# A minibinder on the serine-rich face of a PEP-CTERM protein

The binder covers a polar, loop-dominated surface of a PEP-CTERM protein-sorting domain-containing protein from Verrucomicrobiota. A serine-rich loop runs into a short helix, with a tyrosine, a pair of arginines and another loop of small residues nearby.

Target sequence: MKYSKALQLITFSATVGIASAANILVSASDTSEIEAFLAANYSDANVTAAGDFSNFNAASTQSALDGVDLVIIGRSLSSSAYANGNADGYNGLEIPVLNFTSYTARNAGNRMGWHTGSATNNKSVAGNETTITAAGSNLLGVPAGAYDLFDTNVGGDFNGLGTGTASVGGGNVLATIGGDILAAYWETGAAPGDPASAGVDTFPAPRLLMNLDDDPRPTGEFTAQTELGLSLTIQTIGDFGGLTPVPEPSSALLGLTGLGLLFIRRRK

Starting binder, 72 residues: NELLDAFEKRVAALGIVGGSNMSDAEIAAYAKKLRDLPKEEIEDLIKAVRESHDLDRFDRKFYLKLLERIAQ

The two are predicted to dock like this:
């Protein structure tokens, strides 16, 4: 009951980067779970390139970027490869970039520098609330406060968060676990947390960090989330990338109303 | 950890780039670029890499392979 109004509010918070996103590049060493997630959840996601595109200046990467509307940096990767000129290249892209890990986003070793500080501190999920901030509430269309977004029965700790003392520069922290950064957003023109490491003074297009847990849970970038956590992830990525979530089938609601109230709401 | 931070900066300056596709020959070539690391620092670095909470598992594996090869 508590989550049904929150889910509706997420769909109305579509001020974040709604565009007709069609072509997506996914950069990671293993992209298979991100590809499956996109195919399952969005009718208009067209992954045109997937693989290790960490070498930004390689001819193959530049060819793969041609015509791309959204870049996704995964979590199954060597984050040190997203440093120096590669970080500068990705940070200079004039299209939205979704980043699934503070391992790449942090400034250590001249990585992407979206935020300062460490990537993780063995954050115990048990006893640590997942909090949506006031900024996250405005962007996601849900009330600020505590949420149950992660399954606490898998592993003891969440790894790969951004430390809570990190600077995000001109960005906004959207969600935290125990004060550590779970998600953050930078609008066009916002400064990264560490411009020197990032190789840009300001982002030329929106940036979204959404940390995925690399705890030894069942494999997969998305498997540690509760049903609500996954629903928020689907809506947030859809809003950021201009992607249209496929409706969850509700045969009872569709059968009662023909076209259904949910059907009408989702077709706005 | 200052020792690991200095190591990563040195790795970056030498153009050493890890990845899931790194062969043993590529590791050996990179290890040659790092031959002048003091042996005492290599053992401390291996410990720092194993204990770090800042490293993704791919970089941890890469750095361990690299440092263990240098220690040979």

All structures and effects described here are computed predictions, assessed at the interface rather than measured.

In the starting model, binder Glu8 on helix 1 pairs with target Arg111, while binder Val17 and Ser20 meet target Ala81 and Ser29. Binder Asp54 and Asp56, in a loop, and Phe58 and Asp59, on helix 4, lie along target Ser76 to Ser80, Tyr103, Arg106, Arg111 and Ser118. Each variant is made from the baseline, the best design so far, and compared with it.

## Helix 1 and the loops facing the target

With p.Glu8Ile/p.Ala12Gly, predicted affinity falls sharply. Isoleucine cannot replace the salt bridge from Glu8 to target Arg111, and glycine may loosen helix 1 where Ala12 grazes target Asn84 and Gly109. The variant has no reliable modelled placement, so these explanations are inferred from the baseline's contacts, as they are wherever a pose is lost.

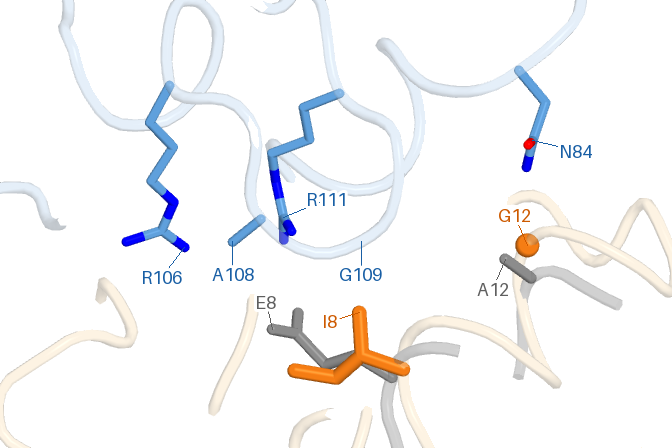
The p.Glu8Ile/p.Ala12Gly sites near target Asn84, Gly109 and Arg111, with old side chains gray, new ones orange and target residues blue. In every panel, a dashed line is a polar contact in that particular model; only those that persist from model to model count as bonds in the text.

The variant p.His53Tyr/p.Asp54Gln/p.Asp56Val is predicted to weaken binding greatly, and its docking is uncertain. His53 only brushes the target, but Asp54 rests on target Ser118 and hydrogen-bonds through its backbone to Arg106. Asp56 lies against target Tyr103 and hydrogen-bonds to the backbone and side chain of Ser79. Valine has no polar group for that job, a plausible contributor to the loss.

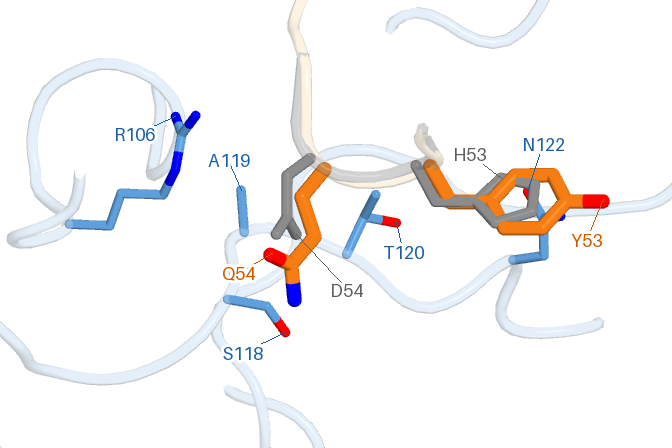
Binder p.His53Tyr/p.Asp54Gln laid onto the earlier pose, beside target Arg106, Ser118, Thr120 and Asn122.

Predicted binding is also much weaker for p.Glu8Asp/p.Val17Gln/p.Phe58Ser, which finds no dependable pose. Aspartate keeps the charge but may fall short of target Arg111. Glutamine puts a polar group where Val17 sits on target Ala81, and serine removes the ring spread over target Ser76, Leu77 and Ser78. Any of these could matter.

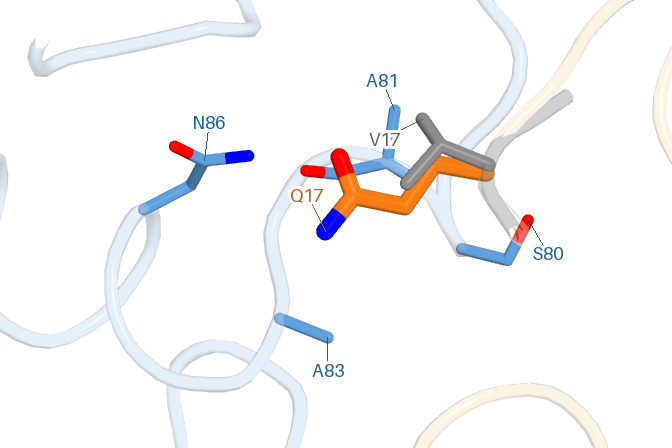
Binder p.Val17Gln overlaid on the earlier pose, near target Ser80, Ala81 and Asn86.

## The surface around target Tyr103, Arg106 and Arg111

The pair p.Glu8Gln/p.Leu55Arg is predicted to destabilize the complex severely. Glutamine has roughly glutamate's shape but lacks the charge for a salt bridge with target Arg111. Leu55 only skims target Tyr103 and Arg106, and an arginine there might be repelled by the latter. No convincing pose emerges.

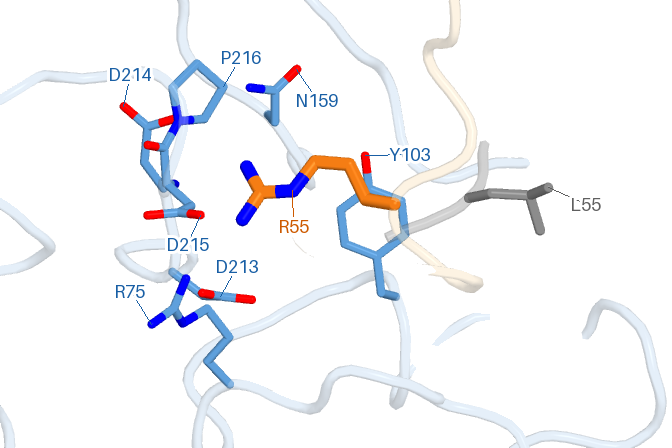
Binder p.Leu55Arg with target Arg75, Tyr103, Asn159 and Asp214.

For p.Glu8Ile/p.Leu55Tyr, predicted affinity again falls a long way, leaving the binder's position unresolved. The charge facing target Arg111 is gone, and a bulkier ring has to fit beside target Tyr103 and Arg106. Ile8 has now appeared with different partners, which casts suspicion on it without isolating it.

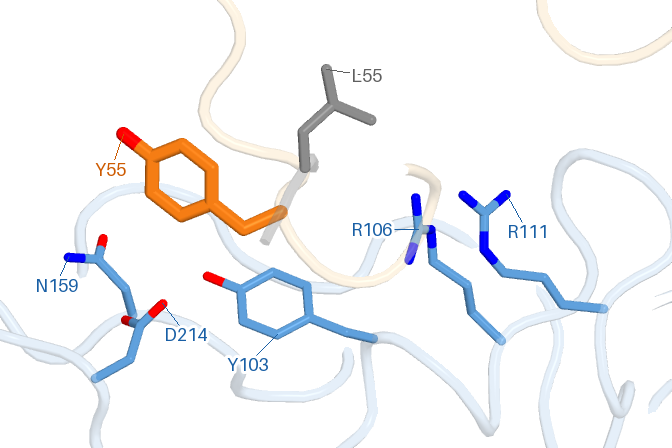
Binder p.Leu55Tyr placed on the earlier pose, near target Tyr103, Arg106 and Asp214.

Combining p.Glu8Lys/p.Leu55Glu/p.Arg57Ser makes predicted binding far weaker, with no trustworthy arrangement of the chains. Lysine sets a positive charge against target Arg111, presumably turning attraction into repulsion. Glu55 might in principle suit target Arg106, but any benefit is hidden. Serine replaces Arg57, which has only glancing contact with target Ser76 and Asp214.

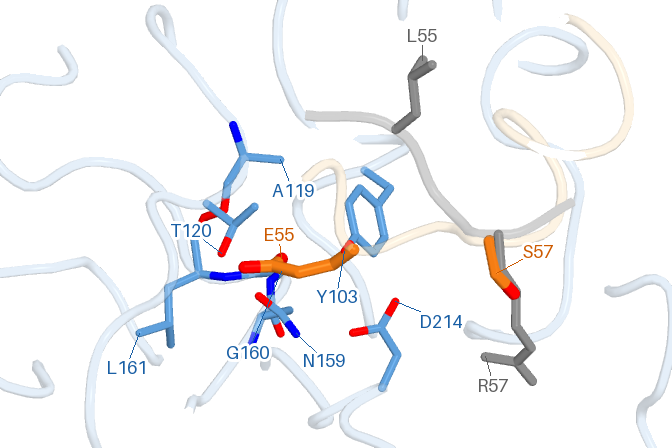
Binder p.Leu55Glu/p.Arg57Ser superimposed on the earlier pose, with target Tyr103, Thr120, Asn159 and Asp214.

A large drop in predicted affinity follows p.Glu8Ser/p.Tyr63Phe, and the docking cannot be trusted. Tyr63 lies at the fringe of target Ser80 and Arg111 and loses only its hydroxyl. The short, neutral Ser8 gives up a salt bridge to that same arginine, making it the likelier cause.

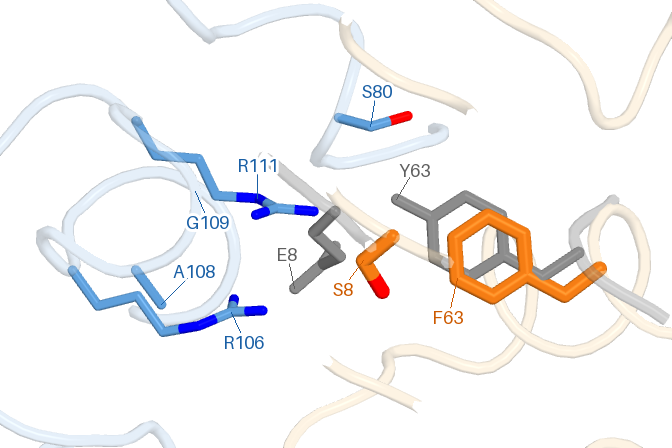
Binder p.Glu8Ser/p.Tyr63Phe beside target Ser80, Arg106 and Arg111.

## The start of helix 4 and the target's serines

The substitutions p.Asp56Glu/p.Asp59Glu are predicted to weaken binding drastically. In the baseline, both aspartates hydrogen-bond to target Ser79, and Asp59 also binds target Ser80 and forms a salt bridge with Arg111. The variant keeps both charges yet has no settled pose. Hydrogen bonds depend on distance and angle, so an extra methylene may push a carboxylate out of register.

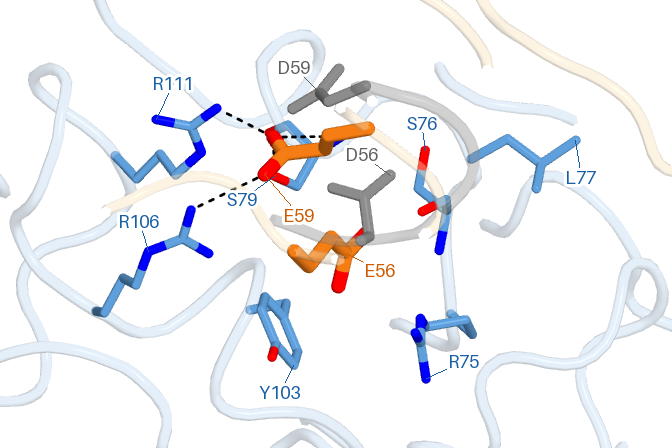
Binder p.Asp56Glu/p.Asp59Glu among target Leu77, Ser79, Tyr103 and Arg111.

With p.Asp44Ala/p.Arg57Pro, predicted binding is much stronger, and this variant becomes the baseline. Position 44, on helix 3, has no persistent target contact before or after, and Pro57 gives up the arginine's slight contact with target Ser76 and Asp214. The gains appear elsewhere: the backbone of binder Gly18 hydrogen-bonds to target Ser80, and binder Asp54 hydrogen-bonds to the backbone and side chain of target Thr120.

Proline often suits the first turn of a helix, and here it may steady the segment between Asp56 and Phe58. Alanine could also favor helix 3, however, and neither mutation is tested alone. Both are carried forward.

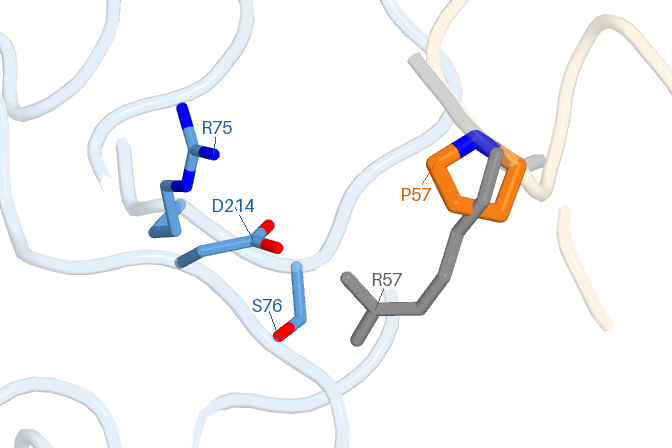
Binder p.Arg57Pro near target Arg75, Ser76 and Asp214.

## The Thr120 loop and the flank of helix 1

Against this baseline, p.Glu8Tyr/p.His53Thr/p.Tyr63Trp is predicted to destabilize the complex markedly, and no clear pose remains. His53 now hydrogen-bonds through its backbone to target Thr120. Threonine could keep that bond, although its branching may alter the loop. Tyr8 removes the charge pairing with target Arg111, and Trp63 adds bulk near the same residue.

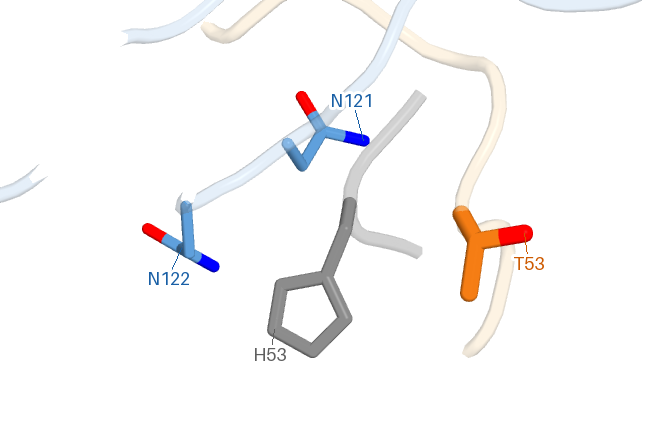
Binder p.His53Thr next to target Asn121 and Asn122.

Predicted affinity falls steeply with p.Asp54Pro/p.Asp59Glu, whose placement is unreliable. Asp54 sits against target Ala119 and hydrogen-bonds to Thr120 and Arg106. Proline removes its carboxylate and constrains its backbone. Glu59 again lengthens a side chain fitted closely to target Ser78, Ser79 and Ser80, so both sites may suffer.

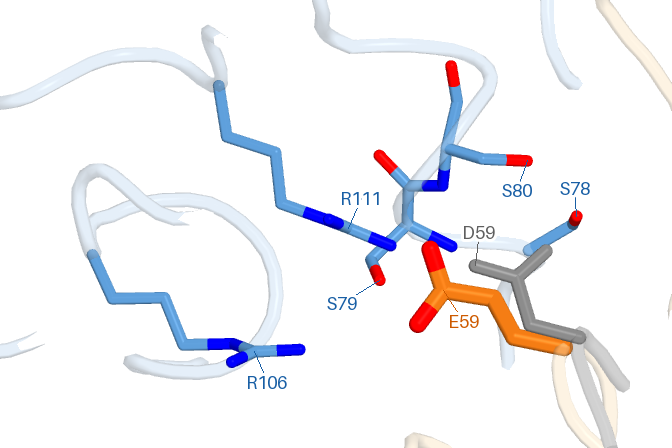
Binder p.Asp59Glu laid onto the earlier pose, with target Ser78, Ser79, Ser80 and Arg111.

The variant p.Lys9Leu/p.Ala12Val/p.Leu55Gln gives far weaker predicted binding and cannot be docked with confidence. Ala12 nestles against target Gly109, where valine may be too large. Lys9 has no lasting target contact and Leu55 only marginal ones, so the contacts explain little beyond that possible crowding.

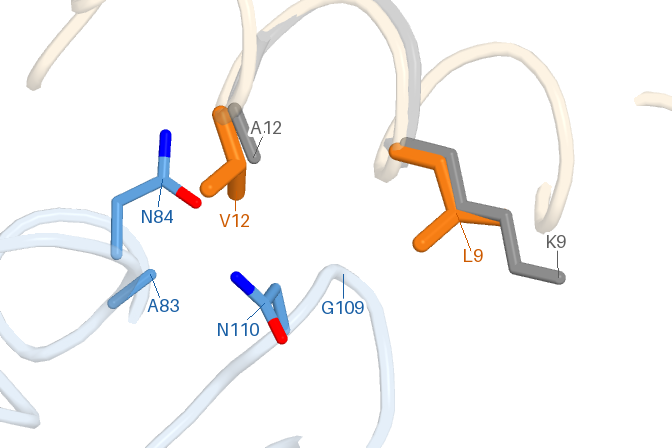
Binder p.Lys9Leu/p.Ala12Val overlaid on the earlier pose, near target Asn84, Gly109 and Asn110.

## Binder positions 56 to 59 along the serine-rich stretch

Introducing p.Asp5Leu/p.Phe58Tyr/p.Asp59Ser is predicted to weaken binding severely, leaving the pose in doubt. Asp5 only grazes target Ser118. Phe58 lies across target Ser29, Ser76, Leu77 and Ser78, where an added hydroxyl may not fit. Serine at position 59 can still hydrogen-bond, but it loses the salt bridge to target Arg111 and probably cannot span the target's serines as aspartate does.

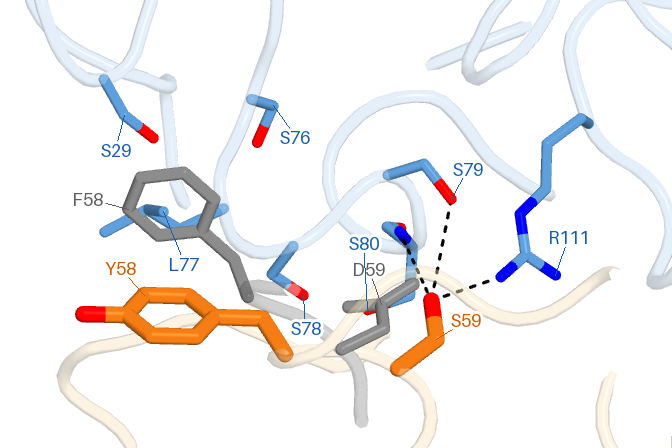
Binder p.Phe58Tyr/p.Asp59Ser against target Ser29, Ser76 to Ser80 and Arg111.

For p.Ala13Phe/p.Asp56Gly/p.Asp59Arg, predicted binding is much weaker and no credible pose is found. Ala13 makes no regular target contact. Glycine removes the side chain that holds target Ser79 and rests on Ser78 and Tyr103. Arg59 brings a long, positive side chain up to target Arg111, which likely compounds the damage.

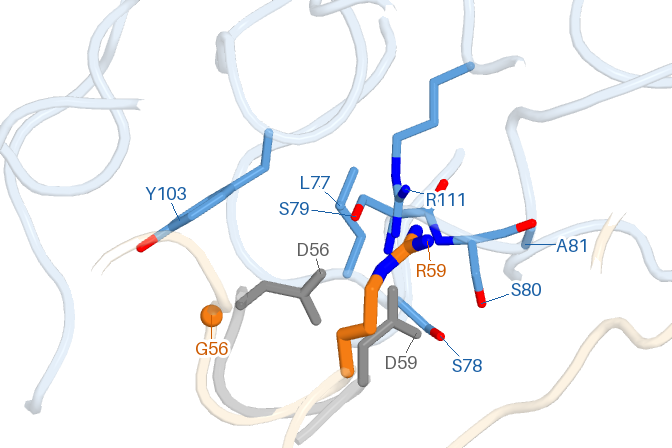
Binder p.Asp56Gly/p.Asp59Arg placed on the earlier pose, with target Ser78, Ser79, Tyr103 and Arg111.

Predicted affinity falls heavily for p.Asp5His/p.Asp56Gly/p.Asp59Leu too, again without a secure placement. His5 alters a peripheral site near target Ser118, and Gly56 repeats the loss at target Ser79. Leucine branches like aspartate but cannot accept hydrogen bonds through its side chain, so it would cover the target's hydroxyls and backbone groups without satisfying them.

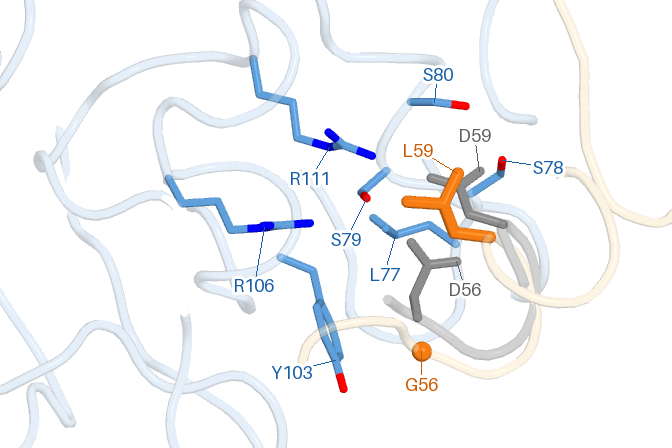
Binder p.Asp56Gly/p.Asp59Leu superimposed on the earlier pose, among target Ser78, Ser79, Ser80 and Arg111.

The combination p.Lys9Ala/p.Phe58Ile/p.Asp59Ser is predicted to destabilize the complex greatly, and its binding mode is undefined. Isoleucine stays hydrophobic but lacks the flat face that Phe58 lays over target Ser76 to Ser78. Ser59 again forfeits the charge facing target Arg111. Since Lys9 holds no steady contact, the helix 4 changes are the more plausible causes.

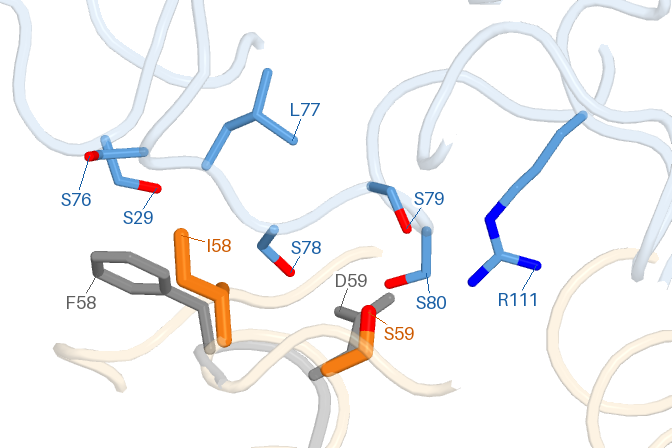
Binder p.Phe58Ile/p.Asp59Ser laid onto the earlier pose, beside target Ser29, Ser76 to Ser80 and Arg111.

## The N-terminus and the start of helix 2

The variant p.Asn1Ser/p.Ser23Thr/p.Glu26Asp is predicted to strengthen binding and becomes the baseline. None of these positions keeps a contact with the target before or after mutation, so the contacts do not explain the gain. Serine and threonine often cap helices, and a small effect on the binder's own fold is conceivable.

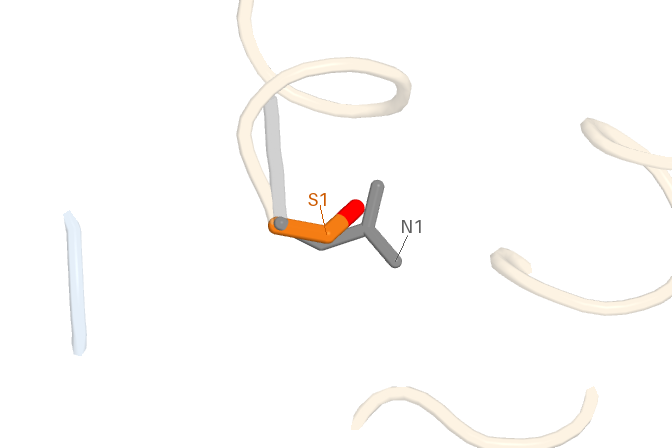
Binder p.Asn1Ser, with no target residue close enough to be drawn.

## The whole interface

The best design carries p.Asn1Ser/p.Ser23Thr/p.Glu26Asp/p.Asp44Ala/p.Arg57Pro. Its modelled interface is confident, and its predicted binding is far stronger than that of the start.

Final binder: SELLDAFEKRVAALGIVGGSNMTDADIAAYAKKLRDLPKEEIEALIKAVRESHDLDPFDRKFYLKLLERIAQ

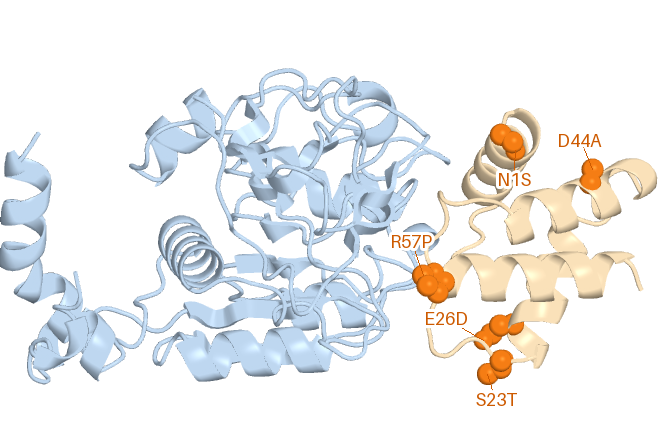
The final complex, with the target pale blue, the binder pale orange and the side chains that differ from the start as orange spheres.

The predictions favor short acidic side chains fitted closely to this polar surface. Binder Asp56 serves target Ser79, Asp59 serves Ser78 to Ser80 and Arg111, and Asp54 serves Thr120. They also favor glutamate at binder position 8, paired with target Arg111, and phenylalanine at position 58, lying over target Ser29 and Ser76 to Ser78.

Around that core, the final model has binder Ala12 against target Gly109, Val17 against Ser54 and Ala81, and Asp5 hydrogen-bonded to Ser118. The binder's backbone contributes too, with Ala12, Gly18, Gly19, His53 and Asp54 hydrogen-bonding to target Asn84, Ser80, Ser78, Thr120 and Arg106, respectively.

The predictions argue against neutralizing or reversing the charges facing target Arg111, changing the length of the core acidic side chains, or replacing Phe58. Variants that change binder Leu55 also fare poorly. Every variant carries several mutations, so these preferences rest on recurring patterns rather than isolated effects. What the predictions favor is keeping the contacting side chains and adjusting the scaffold around them, as in the design with Pro57 and Ala44.